Reading an antibody interface on a BON domain-containing protein

The target is a BON domain-containing protein from Hyphomicrobiales bacteria, and the sequence used may be just one domain of it. The binder is an antibody Fv, numbered sequentially along each chain. Every structure and binding effect described here is computed, not measured.

Target sequence: MGALRHSIDQATAIQKDFEEAYANESGVVGIGISLNDKHDDLAINVQVSKQAIVQKLPKKFDGLDVVVDVVGAVRTF

Starting design: VH: EVQLQQSGAELVRPGASVKLSCKASGYGVTRYPIHWVKQTPVHGLEWIGAIRLNNGETVYNQKFKGKATLTADISSTTAYMELRSLTSEDSAVYFCISGWGNFVLDYWGQGTTLTVSS VL: DIVMTQSPSSLAVSAGEKVTLSCKSSQSLLGRRKYQYNLAWYQQKPGLSPTLLIYWGLIRDSGVPDRFTGSGSGTDFTLTITSVQAEDLAVYYCKQDQNGLTFGGGTKLEIK

Predicted starting complex, target first:
Amino acid sequence: MGALRHSIDQATAIQKDFEEAYANESGVVGIGISLNDKHDDLAINVQVSKQAIVQKLPKKFDGLDVVVDVVGAVRTF
Amino acid sequence: EVQLQQSGAELVRPGASVKLSCKASGYGVTRYPIHWVKQTPVHGLEWIGAIRLNNGETVYNQKFKGKATLTADISSTTAYMELRSLTSEDSAVYFCISGWGNFVLDYWGQGTTLTVSS
Amino acid sequence: DIVMTQSPSSLAVSAGEKVTLSCKSSQSLLGRRKYQYNLAWYQQKPGLSPTLLIYWGLIRDSGVPDRFTGSGSGTDFTLTITSVQAEDLAVYYCKQDQNGLTFGGGTKLEIK
């Protein structure tokens, strides 16, 4: 696994901006950081209650991929 | 960048209680939990538990339930850990840690040395 | 409870040598996403707080020299230092966060 394009500090700064834009979106139950699907960078990881919410979220935000997990109403600590 | 400033060394007697503090500052510090870890030569690093500064939600290692109580003051971005019924086994260095992925422990405080001595 | 076993408990090597540190877990640390294992490596230099080296088993934290490499999968993880330097004198810990948090016992690295 090579070096990622974004550092943790960069990703968490972008996450803050993402949260300001999307944390109040209905059905969003969590926002965090994960690997993207290609495993070559960090990504915004959005946990949602229903599959239908995926369509309301961007695929990229400020240079990070946005990856979505459908988790129901339960949030991990 | 997150910074964690812990309270100073403590020398206490067995049976007493002590309250350790961890002042957090930096971007996003209230977003992720503050963890507490105990370090001794015999047992190495042991996770005690974590608390979210923004809502007070806690999780504990079962080993430390009844020994440690985690609280927080969001207005001062300070986490606290109270240790009760102290014994010599509680003598350790205690770290507070901020982690960006809930459990990825990225930023460690400087540590607080607790000495429990009769 | 997930048990973390590190080996060796200590070793001493000459500067420039390659070092391989082992960390084994009693249960799989495969997380929700491929190649995102719930395993991290920490370095603690004498008298200092631990610092993060490797997260998710494989990813070097920002600012960590590229001579440090995390590898492995599932239950078997390795930290490799390809050319050990004097400042690498430390105890190295692995940690799981799959179920609670558990640290390994540590590996003390000394430089001859």

The target's site includes a helix bearing I8, T12, Q15 and E19, and strands bearing G30 to L35, N45, Q47, V67 and D69. Loops contribute M1, H39 and the terminal F77. At the start, the heavy chain meets the helix and surrounds F77, while the light chain covers strand residues and the target's N-terminus. Each variant is compared with the best design so far, called the reference.

Compare heavy-chain Y27W/W100F plus light-chain R33F with the reference: which is predicted to bind more tightly? The reference is. Before the swaps, Y27 rests on target A13 and K16, W100 rests on target I8 and I33, and R33 forms salt bridges with target D37 and D69. Phenylalanine cannot pair with those acids, a plausible cost, but the variant has no reliable pose and the blame cannot be divided.

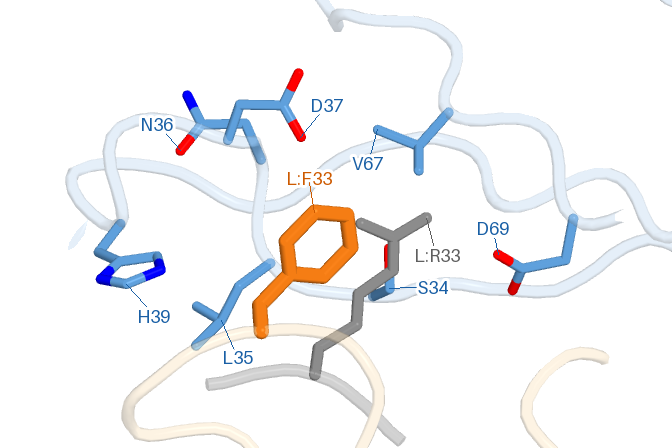
Light-chain R33F near target D37, V67 and D69, with the old side chain gray, the new one orange and target residues blue. In every panel, a dashed line is a polar contact in that particular model; some don't hold up in repeat predictions, and the text doesn't count them.

Before heavy-chain Y27W/N102L plus light-chain L58F goes on the order sheet, does it hurt binding? Yes, predicted binding suffers. In the reference, N102 hydrogen-bonds to the backbone of target F77 and L58 touches target M1. Leucine has no polar side chain to offer, and the other swaps add bulk, but no trustworthy pose emerges to show which matters.

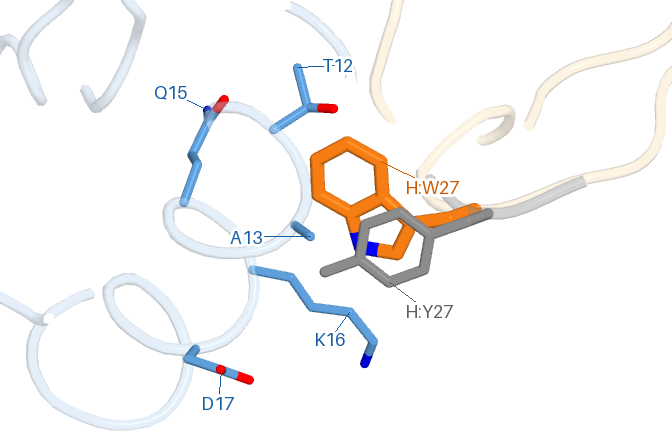
Heavy-chain Y27W near target A13 and K16, with the variant laid onto the earlier design's pose.

Can heavy-chain E57K plus light-chain K34Q out-bind the reference? No, it is predicted to tie. Position 57 goes from lying against target F77 to grazing it, and position 34 trades a backbone hydrogen bond to target H39 for simple packing. Heavy-chain N102 also lets go of F77. Neither original charge appears essential.

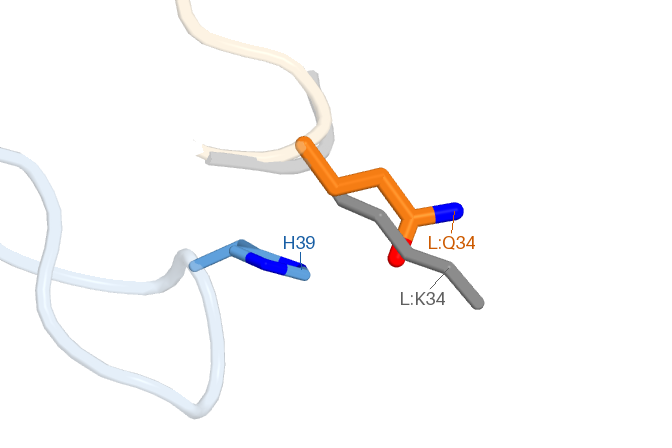
Light-chain K34Q beside target H39.

Is heavy-chain Y27M plus light-chain D61M worse at binding than the reference? No, it is computed to be equivalent. Y27's packing on target A13 and K16 disappears, as does D61's faint touch on target I8, and neither methionine finds a steady partner. The pose shifts at no apparent cost, suggesting these contacts contribute little.

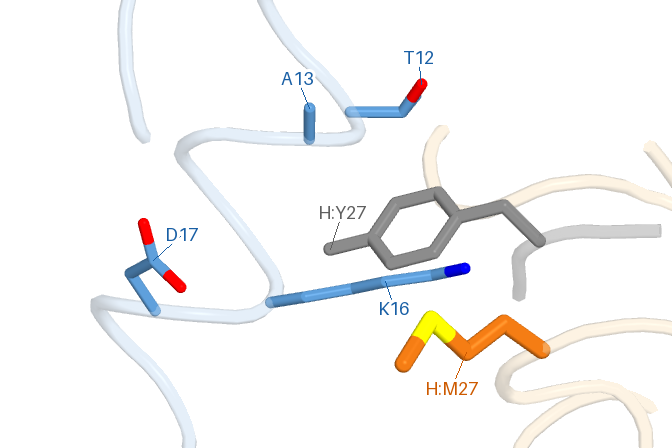
Heavy-chain Y27M near target A13 and K16.

Would heavy-chain N54D/G101Q/L105Q bind better or worse than the reference? Better, the prediction says, so it becomes the reference. None of the three original residues holds a steady target contact. Now Q101 packs on target F77 and forms a backbone-to-backbone hydrogen bond with it, Q105 packs on target T12, and D54 stays free.

The pose also shifts: heavy-chain E57 gains a salt bridge to target R75 and Y27 a hydrogen bond to target E20, while links to target Q15 and E19 go. The gain may come from reseating CDR-H3, the third heavy-chain loop, but no single swap can claim it.

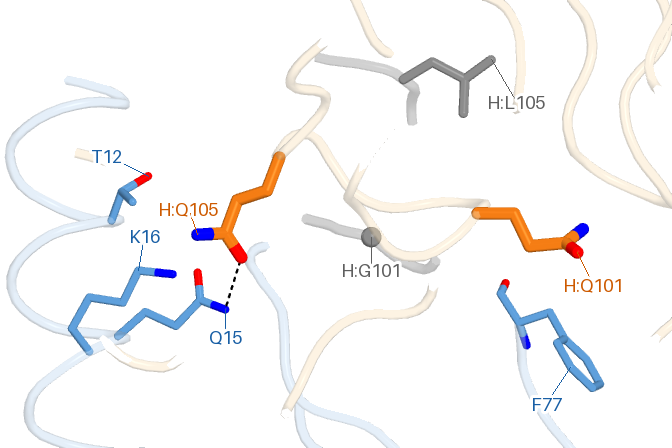
Heavy-chain L105Q and G101Q near target T12, Q15 and F77, with the old binder laid onto the new pose.

Compare heavy-chain Y27G with the reference: which is expected to bind more tightly? Neither; they look equivalent. Glycine gives up the tyrosine's packing on target K16 and E20 and its hydrogen bond to E20. Since the whole side chain can go, a visible contact is evidently not always a valuable one.

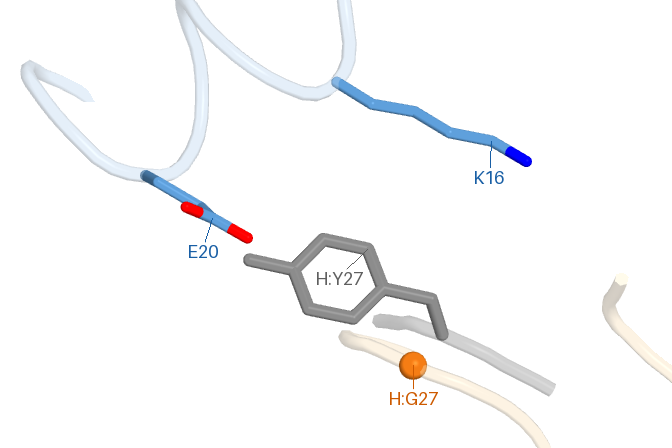
Heavy-chain Y27G near target K16 and E20.

Before we order light-chain R32E/R33K, does it hurt binding? Yes, predicted binding suffers badly. In the reference, R32 lies against target D69, while R33 bridges to target D37 and D69 and packs on V67. The variant has no dependable pose. Glutamate would bring a negative charge to an acidic patch, and lysine keeps the charge but lacks arginine's broad hydrogen-bonding tip; either could be responsible.

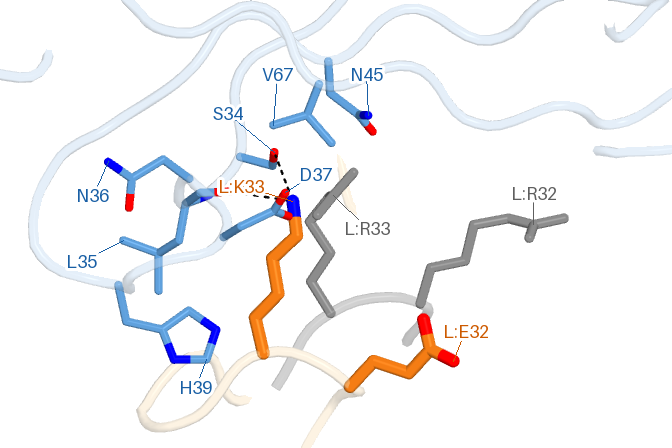
Light-chain R33K and R32E near target D37, H39 and V67.

Can heavy-chain F103D out-bind the reference? No, it falls short in the prediction. F103, which began against target F77, now lies across target I31, G32, N45 and Q47. Aspartate only brushes target Q15, G32 and I33. Glycine leaves an open patch on a strand that a flat ring can cover, and this lone swap suggests a small, charged side chain is a poor substitute.

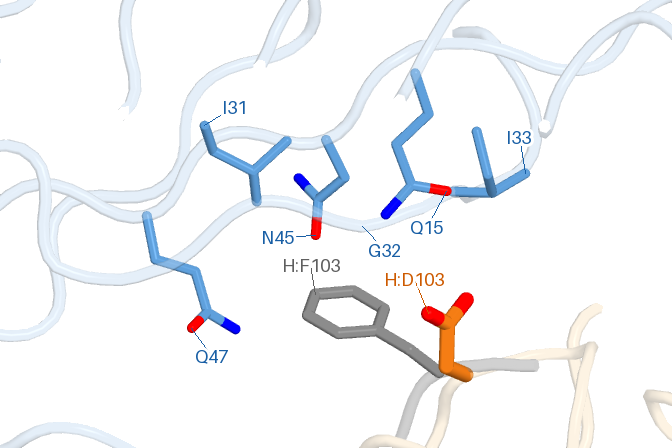
Heavy-chain F103D among target I31, G32, N45 and Q47.

Is heavy-chain Q105D plus light-chain I59T worse at binding than the reference? Yes, it is predicted to be far worse. Q105 packs on target T12 and I59 on target M1 in the reference, and the variant yields no credible pose. Both replacements are smaller and more polar, so weaker packing is a reasonable guess, though the two effects cannot be separated.

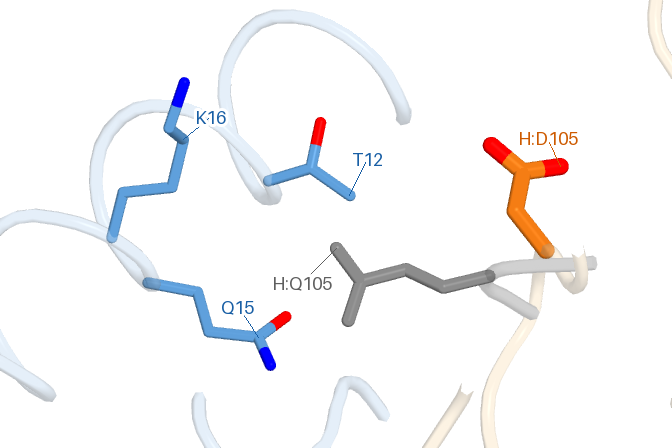
Heavy-chain Q105D near target T12, Q15 and K16.

Would heavy-chain G99P bind better or worse than the reference? It is modelled as better and becomes the reference. Neither glycine nor proline steadily touches the target. Elsewhere, heavy-chain R31 and D54 gain salt bridges to target E19 and R75 respectively, while a few packing contacts fade. Proline restricts the backbone, so it may hold CDR-H3 in a useful shape.

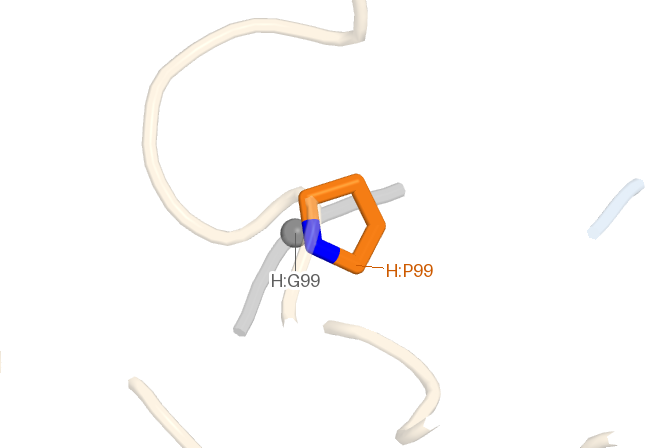
Heavy-chain G99P, with no target residue close enough to be drawn.

Compare heavy-chain W100K/F103W with the reference: which is predicted to bind more tightly? The variant is, and it takes over as the reference. W100 has by now lost its steady target contacts, and lysine makes none. W103 covers the same target residues as the phenylalanine: G30, I31, G32, N45 and Q47. Its larger ring may cover them more fully, or lysine may better suit position 100; the contacts do not settle it.

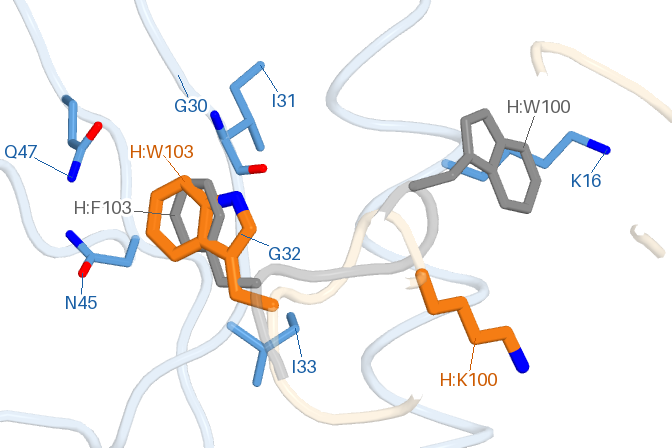
Heavy-chain F103W and W100K, with target K16, G30 to I33, N45 and Q47.

Before heavy-chain W103F/V104I plus light-chain Q36I goes on the order sheet, does it hurt binding? Yes, computed binding drops sharply. F103 keeps the tryptophan's partners, and position 104 moves from target I8 to I33. Q36 had packed on target S34 and hydrogen-bonded to the backbone of L35, whereas isoleucine merely packs on L35. Light-chain contacts with target I8 and L4 also go. The lost bond and the smaller ring are both suspects.

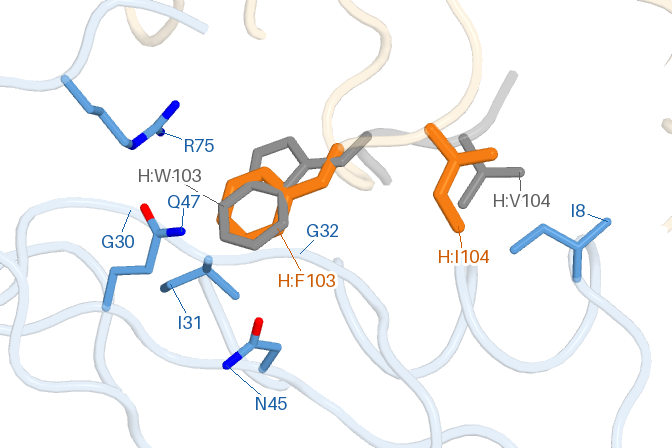
Heavy-chain W103F and V104I near target I8, G30 to G32, N45 and Q47.

Can heavy-chain A50L/N102L out-bind the reference? No, it is predicted to fall far short. In this reference, N102 hydrogen-bonds to target T12, packs on target I33 and pairs backbone to backbone with it. Leucine loses all of that and only skims target Q47 and F77. L50 also loses the alanine's contact with F77. A displaced CDR-H3, or too much bulk at position 50, could explain the drop.

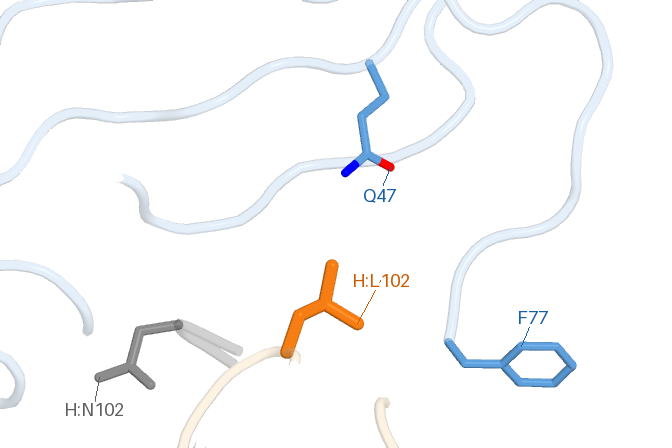
Heavy-chain N102L near target Q47 and F77, with the old binder laid onto the new pose.

Is heavy-chain W103I plus light-chain Y35Q worse at binding than the reference? Yes, far worse by prediction. Isoleucine keeps no steady hold on the strand patch that W103 covers, and position 35 leaves target M1 and H39 for L35. The pose shifts, and heavy-chain N102 loses both hydrogen bonds. Although two rings go at once, the result hints that hydrophobicity alone is not enough at position 103.

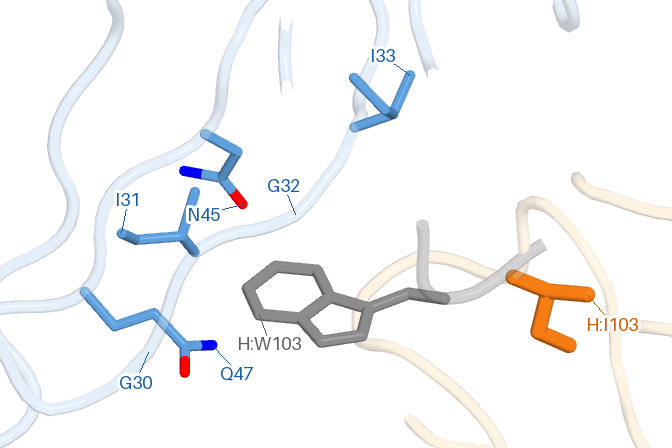
Heavy-chain W103I near target G30 to I33, N45 and Q47.

Would heavy-chain T58R plus light-chain W56D bind better or worse than the reference? Much worse, according to the model. W56 packs on target I33, S34, L35 and L42, whereas aspartate scarcely reaches I33. Position 58 goes from no steady contact to a glancing one with target F77. The pose moves, and heavy-chain Q101 and N102 lose their hydrogen bonds. Replacing a large ring with a charge on this mostly hydrophobic patch is the likelier cause.

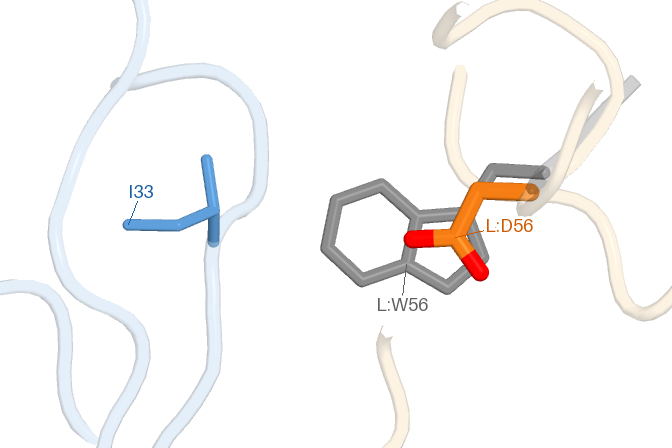
Light-chain W56D beside target I33, with the old binder laid onto the new pose.

Compare heavy-chain N102G/W103F with the reference: which is expected to bind more tightly? The reference, by a wide margin. Glycine retains the backbone bond with target I33 but loses asparagine's packing there and its hydrogen bond to target T12. F103 still covers target G32, N45 and Q47, but not G30 or I31. The backbone pairing seems insufficient without the full pair of side chains.

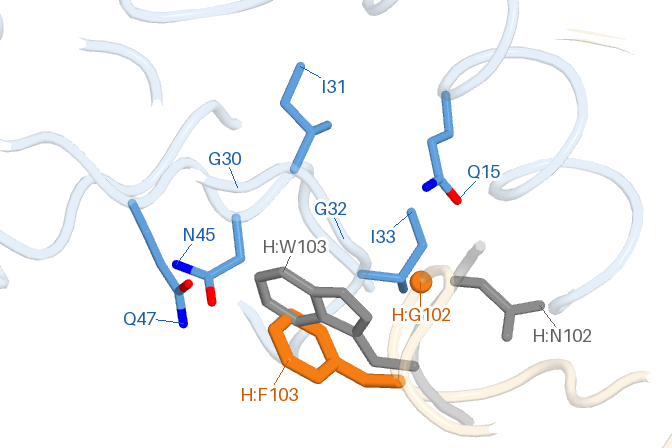
Heavy-chain W103F and N102G near target Q15, G30 to I33, N45 and Q47.

Before we order heavy-chain V104I, does it hurt binding? No, it is predicted to be essentially neutral. The longer side chain packs on target I33 instead of I8, exchanging one hydrophobic partner for another, and light-chain Y55 loses I8. This suggests that the earlier drop involving V104I arose from heavy-chain W103F, light-chain Q36I or the combination.

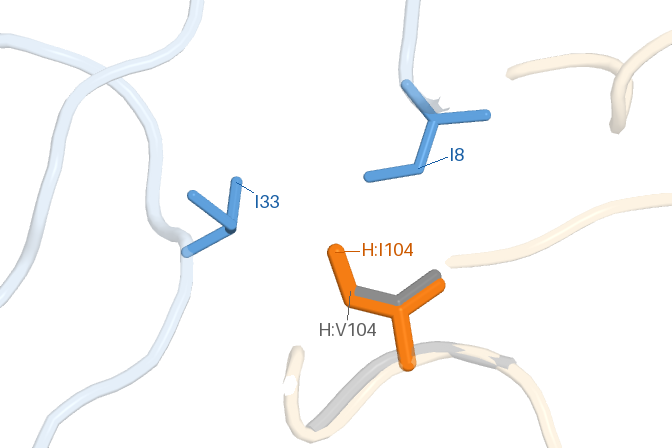
Heavy-chain V104I near target I8 and I33.

The best design overall carries heavy-chain N54D/G99P/W100K/G101Q/F103W/L105Q and an unchanged light chain. It is predicted to bind far better than the start, with a confidently modelled interface.

Final design: VH: EVQLQQSGAELVRPGASVKLSCKASGYGVTRYPIHWVKQTPVHGLEWIGAIRLDNGETVYNQKFKGKATLTADISSTTAYMELRSLTSEDSAVYFCISPKQNWVQDYWGQGTTLTVSS VL: DIVMTQSPSSLAVSAGEKVTLSCKSSQSLLGRRKYQYNLAWYQQKPGLSPTLLIYWGLIRDSGVPDRFTGSGSGTDFTLTITSVQAEDLAVYYCKQDQNGLTFGGGTKLEIK

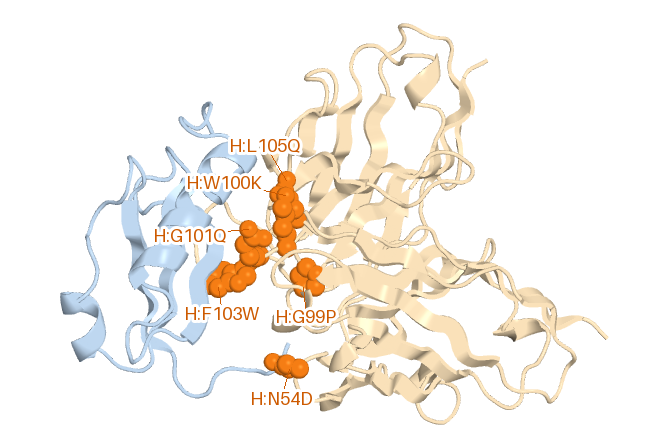
The whole final complex, with the target pale blue, the binder pale orange and side chains that differ from the start as orange spheres.

What does this target want from a binder? On the heavy chain, the predictions favor proline at 99, a large aromatic ring at 103 over target G30 to G32, and asparagine at 102 to bond with target T12 and I33. Valine or isoleucine serves at 104, the best design has glutamines at 101 and 105 against the helix, and position 27 needs no side chain.

On the light chain, they favor keeping R32 and R33 by target D69, Y35 by target H39, Q36 for the backbone of target L35, and hydrophobic W56 and I59 against the target's strand and N-terminus. They disfavor acids at heavy-chain 103 and 105 or light-chain 32 and 56, and leucine or glycine at heavy-chain 102. Most of these preferences are inferred from combined swaps; only the gain from heavy-chain G99P and the loss from heavy-chain F103D trace to a single change.